Student: The target is a cation transporter from Anaerovibrio, possibly just one domain of it: MKKNIKLDGLDCAVCAGKMEDGISKLEGVKSCKISYMSQRMIIDVEDGSYDTVMKSAKKIIHDLEPDVIING

The starting antibody Fv is: VH: QVQLVESGGGVVQPGRSLRLSCAASGFTFSRYNMHWVRQAPGKGLEWVAVILSSGGSTSYIESVKGRFTISRDNSKNTLYLQMNSLRVEDTAVYYCALNGIGSSGSLSNWGQGTLVTVSS VL: DVVMTQSPLSLAVTLGQPASISCRSTQSLLLDEGESALNWFQQRPGQSPRRLIYKGSHLASGVPDRFSGSESGTDFTLKISRVEAEDVGLYYCMQTFENTPTFGQGTKVEIK

Predicted structure:
């Protein structure tokens, strides 16, 4: 299933690339795209994996950009 | 009132360099992402590069990577584009433009442009 | 990269009549319900571009309300309800959803 998640305060192109790369490697993630331009994460996850993936994805995002607010 | 004034365009031979400047006023420059957009004569608009408000993060179209460097000096309210190894296909009017953080890249204000002509 | 396709590329309109320009994206630009990362610009002859519409349908400050933007899925439309002489020029859509913003090819509007 595919989700559009707002990443409020994302303001780093390099960080967005590192987040995208790390999250794309998580088990249960079919694809992940992160745009610093629109401040969005488009994540496609295997059914039943969303809560586990999002817990890990939030940690990856906050390790790189602790002030980003994840609305999803 | 937001004002953006580009300068530094001119006629140069292929392989040479130019540096463009964009002088900004009427807004808090350090709080805006700054972009370069170009338009070849008689052609459409092409996005070239962005530098984020902090000045540490940049992105470019593929055709200029390694040749062009976008930079900013927030103490001087000035945006720059260093263009090296210029090619005939870089001939264009170059515009600076801005967007606010959180505006999803909407280019709210544009300068008047500066013409770069690359010809032998 | 996201490809933006405009149609028509050239449009001749009669003064006072409506005009409509279409722009299609190769993927969703949706930010929130009713808002997309899609912008419209006008470039009058010999001038720099000026923003008309942002977020798909929001009128930029100082732009006359005869301009409007709408969307359906990945199809976007700029409308001019009553064309005036000053509306001659080039019109571009631009997506800013992805990290590499892209423009449509442009639409030239002329008075016939």

Tutor: Every structure and effect we discuss rests on computer prediction of the interface, not on measurement.

Student: Numbering each chain sequentially, VL Phe97 lies against target Ser38, Arg40 and Ile42, and its backbone hydrogen-bonds to Ser35 and Ser38. Is the Phe97Ser variant a stronger or weaker predicted binder than the starting design?

Tutor: Weaker, and the model cannot place it reliably. Serine probably leaves bare the surface that the ring covered.

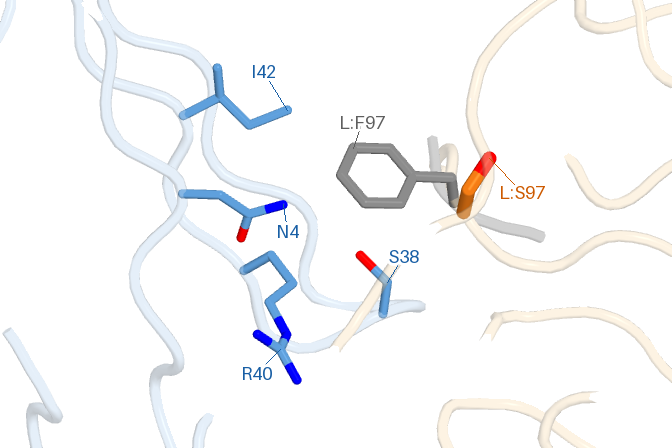
VL Phe97Ser near target Ser38, Arg40 and Ile42, with the old side chain gray, the new one orange and target residues blue. These views use one predicted model apiece and draw its polar contacts as dashes; some don't hold up in repeat predictions, and the text doesn't count them.

Student: VH Ser57, in CDR-H2, touches target Cys12 and hydrogen-bonds to the Ala13 backbone. In what direction, if any, would Ser57Ile move predicted binding?

Tutor: Downward, with no dependable pose. Isoleucine lacks the hydroxyl for that bond and may crowd the site.

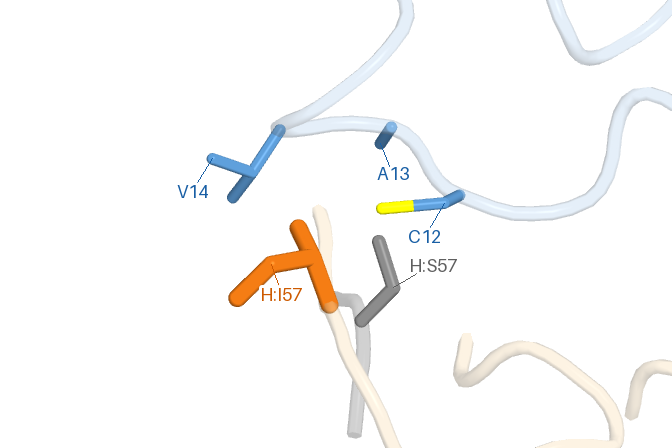
VH Ser57Ile beside target Cys12, Ala13 and Val14.

Student: VL Leu31, in CDR-L1, rests on target Arg40 and bonds to it through its own backbone. Could Leu31Glu give a tighter hold?

Tutor: No, the predicted hold is looser and the placement uncertain. An acid beside arginine sounds attractive, but leucine's nonpolar contact may matter more.

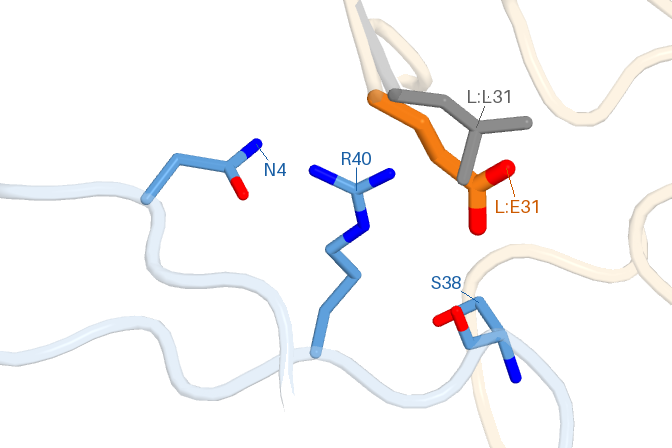
VL Leu31Glu, overlaid on the earlier design's pose, near target Asn4, Ser38 and Arg40.

Student: VH Asn33 grazes target Asp11, VH Gly55 has no steady contact, and VL Asn99 hydrogen-bonds along target Ile34 to Met37. What happens to affinity with VH Asn33Phe, VH Gly55Arg and VL Asn99Asp together?

Tutor: Predicted affinity rises, making this the current lead. Phe33 packs against target Asp11 and Tyr36, while Arg55 only skims Asp11, Cys12 and Glu65. Asp99 loses the Ile34 bond but still bonds to Ser35 and the Tyr36 and Met37 backbone. VH Ser53 and Ser104 gain bonds to target Asp11 and Met37, respectively. Added packing and bonding may both help, but no single mutation can take the credit.

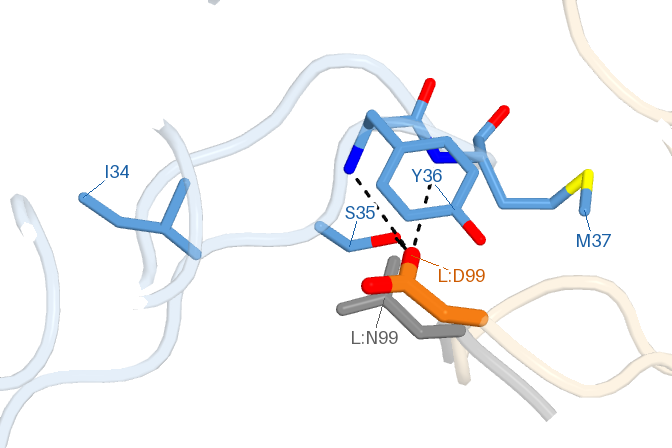
VL Asn99Asp beside target Ile34, Ser35, Tyr36 and Met37.

Student: In VH, Leu52 packs against target Asp11, Cys12 and Tyr36, Ser54 bonds to Asp11, and Ser104 bonds to the Met37 backbone. Can a variant with Leu52Gln, Ser54Asn and Ser104Tyr out-bind the current lead?

Tutor: No, it is predicted to fall short. Gln52 bonds to the target backbone at Asp11 and Ala13 but leaves Tyr36, Asn54 has no steady partner, and Tyr104 trades its bond for packing on Ser38 and Gln39. VH Ser53 also lets go of Asp11. These losses probably outweigh the gains, though we cannot apportion the blame.

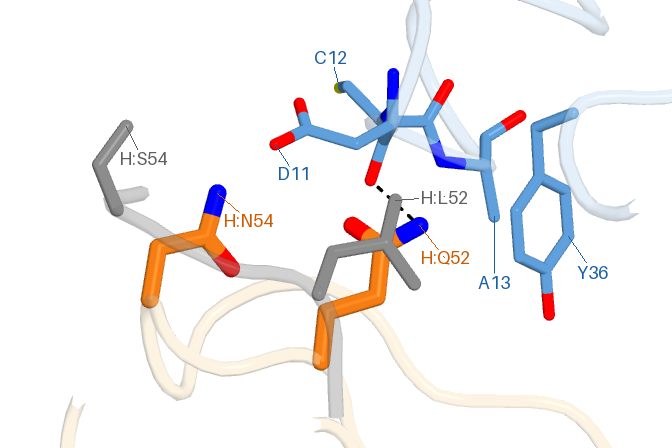
VH Leu52Gln and Ser54Asn near target Asp11, Cys12, Ala13 and Tyr36.

Student: VH Ser54 bonds to target Asp11 through both backbone and side chain. Is the Ser54Lys variant stronger or weaker than the current lead?

Tutor: Stronger in the prediction, so it takes over. Lysine keeps the backbone bond, lies against Asp11 and forms a salt bridge with target Asp67. A long, positive side chain plausibly suits this acidic patch.

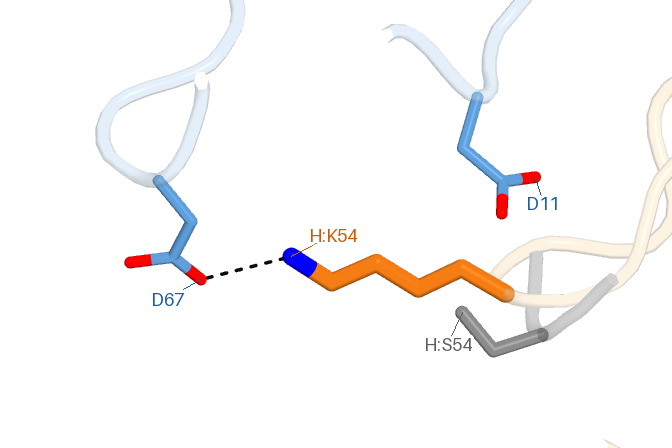
VH Ser54Lys with target Asp11 and Asp67.

Student: VH Ser57 still contacts target Cys12 and Ala13. Which way, if any, would Ser57Gly move binding?

Tutor: Downward, the model says. Glycine makes no steady contact. Since both larger and smaller residues lose ground, serine's hydroxyl seems to matter.

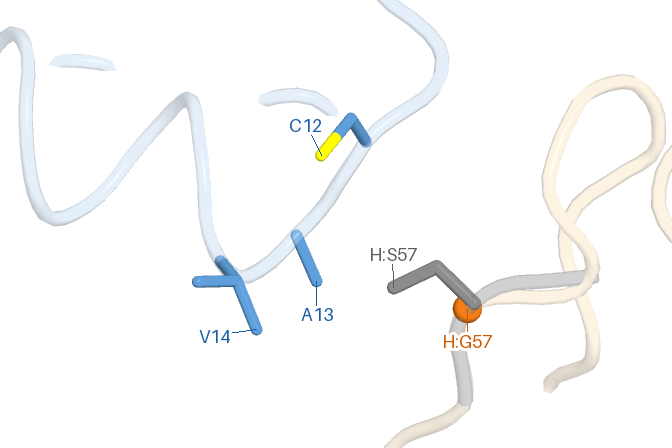
VH Ser57Gly beside target Cys12, Ala13 and Val14.

Student: VH Phe33, in CDR-H1, now packs against target Asp11. Could Phe33Ile tighten the hold?

Tutor: No, a much looser hold is predicted, with no trustworthy pose. A shorter, branched side chain may be unable to replace the flat ring.

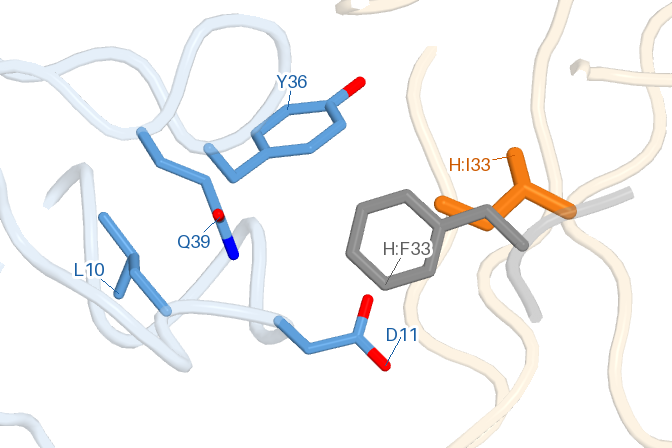
VH Phe33Ile near target Leu10, Asp11, Tyr36 and Gln39.

Student: What happens to affinity when VH Ser57, against target Cys12 and Ala13, undergoes Ser57Lys?

Tutor: Computed affinity falls sharply, and the model settles on no clear pose. Lysine helped at VH position 54, but this site apparently wants a short hydrogen-bonding group.

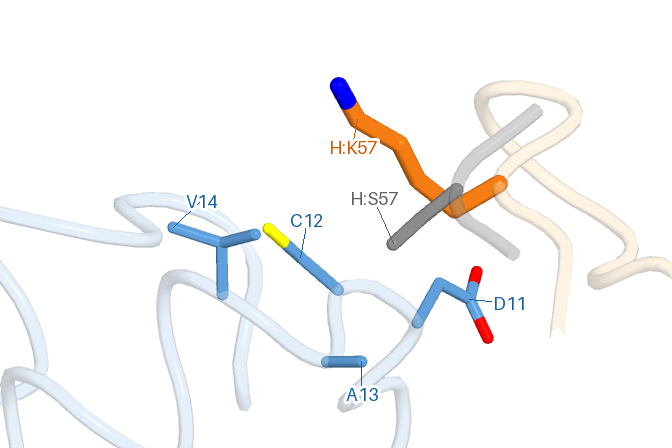
VH Ser57Lys near target Asp11, Cys12, Ala13 and Val14.

Student: VL Asp99, in CDR-L3, bonds to target Ser35 and the Tyr36 and Met37 backbone. Can Asp99Glu out-bind the current lead?

Tutor: No, it is predicted to fall far short. Glutamate keeps only packing and a bond from its own backbone to Tyr36. The charge is unchanged, so the extra carbon probably pushes the carboxylate out of register.

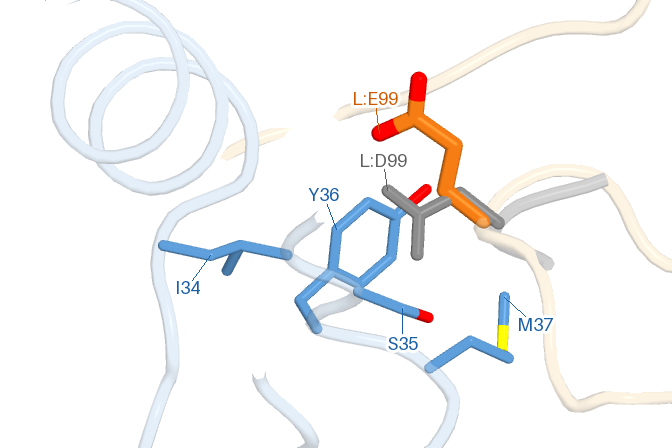
VL Asp99Glu beside target Ile34, Ser35, Tyr36 and Met37.

Student: VH Leu52 sits against target Asp11, Cys12 and Tyr36. Is Leu52His stronger or weaker than the current lead?

Tutor: Much weaker by prediction, and its placement is unreliable. This spot may prefer a nonpolar side chain, which also fits the earlier variant containing glutamine.

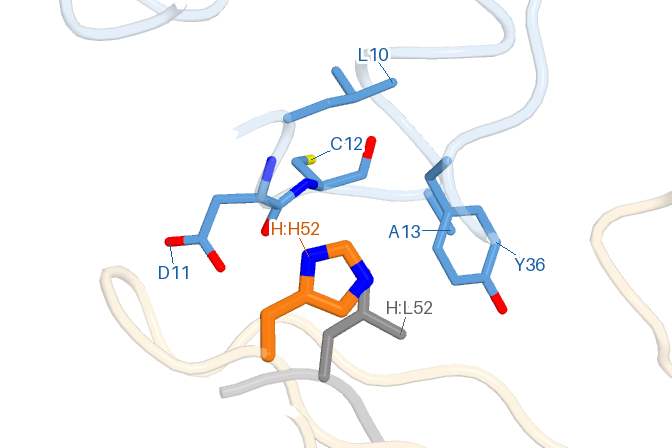
VH Leu52His among target Leu10, Asp11, Cys12, Ala13 and Tyr36.

Student: VL Leu31 still lies on target Arg40. In what direction, if any, would Leu31Asn move binding?

Tutor: Steeply downward in the model, without a convincing pose. Charged and neutral polar replacements both suffer, suggesting that leucine's hydrophobic surface is what counts.

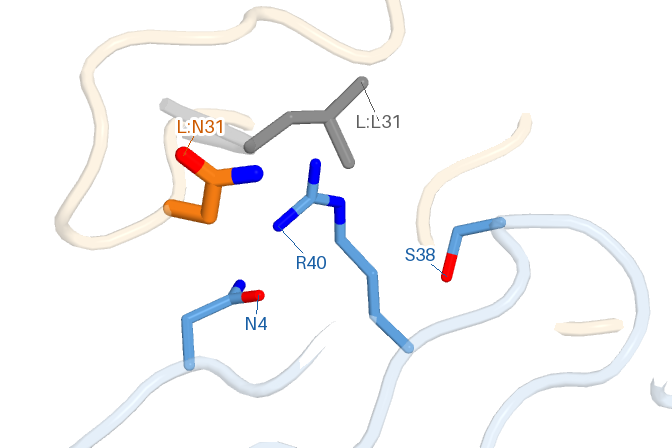
VL Leu31Asn near target Asn4, Ser38 and Arg40.

Student: Given that VH Phe33 packs on target Asp11, could Phe33Leu give a tighter hold?

Tutor: No, the predicted hold is far looser. Leucine scarcely reaches Asp11, and VL Thr96 loses its packing on target Met37. Taken with isoleucine, this suggests that the ring's size and shape matter beyond hydrophobicity.

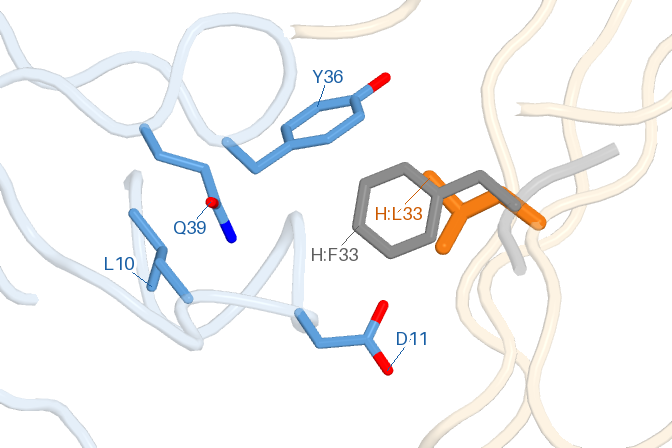
VH Phe33Leu near target Leu10, Asp11, Tyr36 and Gln39.

Student: In the current lead, VL Thr96 of CDR-L3 presses on target Met37. What happens to affinity with Thr96Ser?

Tutor: Predicted affinity rises, and this becomes the current lead. Serine only brushes target Met37 and Ser38, so the contacts do not explain the gain.

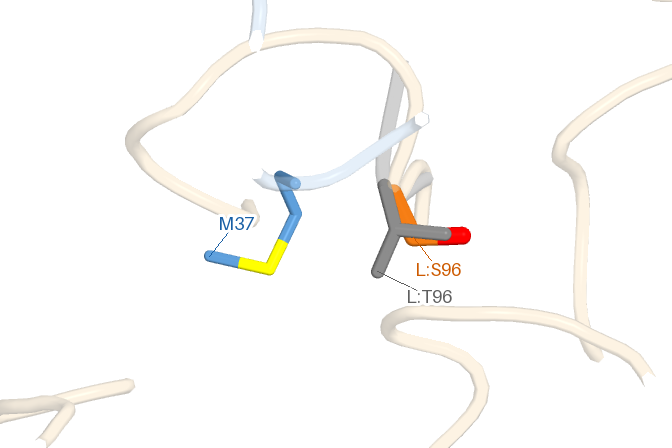
VL Thr96Ser beside target Met37.

Student: VH Asn99, in CDR-H3, just grazes target Met37. Can Asn99His out-bind the current lead?

Tutor: No, it falls short in the prediction. Histidine touches Met37 just as lightly, while VH Ser104 loses its bond to that residue's backbone. The ring may disturb the loop.

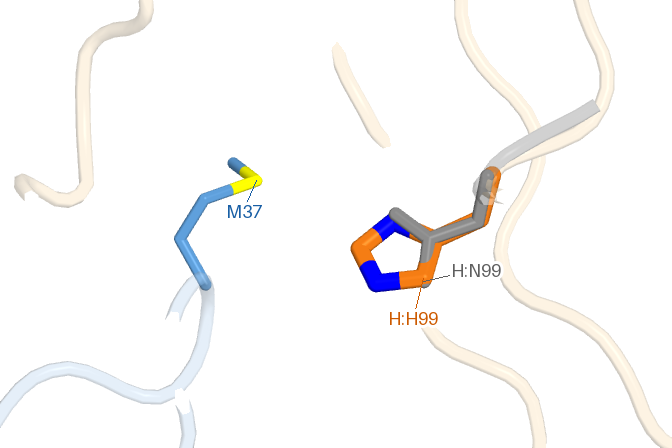
VH Asn99His beside target Met37.

Student: Which design is best overall?

Tutor: The one carrying VH Asn33Phe, Ser54Lys and Gly55Arg with VL Thr96Ser and Asn99Asp. It is predicted to bind far better than the start, with moderate confidence in the interface. Its sequence is: VH: QVQLVESGGGVVQPGRSLRLSCAASGFTFSRYFMHWVRQAPGKGLEWVAVILSKRGSTSYIESVKGRFTISRDNSKNTLYLQMNSLRVEDTAVYYCALNGIGSSGSLSNWGQGTLVTVSS VL: DVVMTQSPLSLAVTLGQPASISCRSTQSLLLDEGESALNWFQQRPGQSPRRLIYKGSHLASGVPDRFSGSESGTDFTLKISRVEAEDVGLYYCMQSFEDTPTFGQGTKVEIK

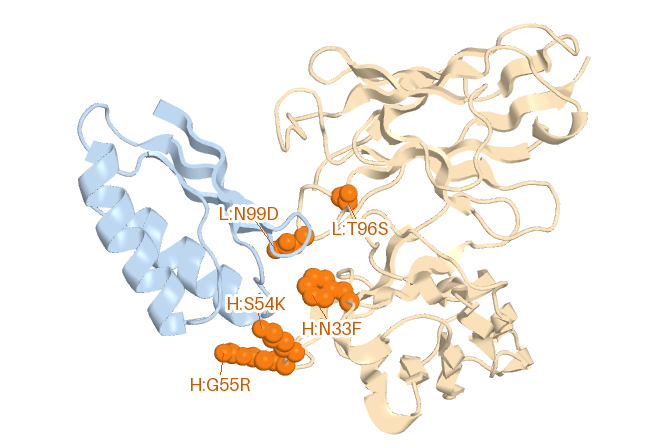
The whole final complex, with the target pale blue, the binder pale orange and side chains that differ from the start as orange spheres.

Student: So what does this target want from a binder?

Tutor: Around target Asp11 to Ala13, the predictions favor an aromatic ring at VH 33, leucine at VH 52 and serine at VH 57. They also favor lysine at VH 54, although its salt bridge to Asp67 is absent from the final model.

Along target Ser35 to Met37, they favor a short hydrogen-bonding side chain at VL 99, serine at VL 96 and asparagine at VH 99, with VH Ser104 bonding to the target backbone. Near target Arg40 and Ile42, they favor VL Leu31 and Phe97, with VL Asp32 supplying an untested salt bridge to Arg40.

They argue against polar replacements for those leucines, giving up either phenylalanine ring, replacing VH Ser57 or lengthening VL Asp99.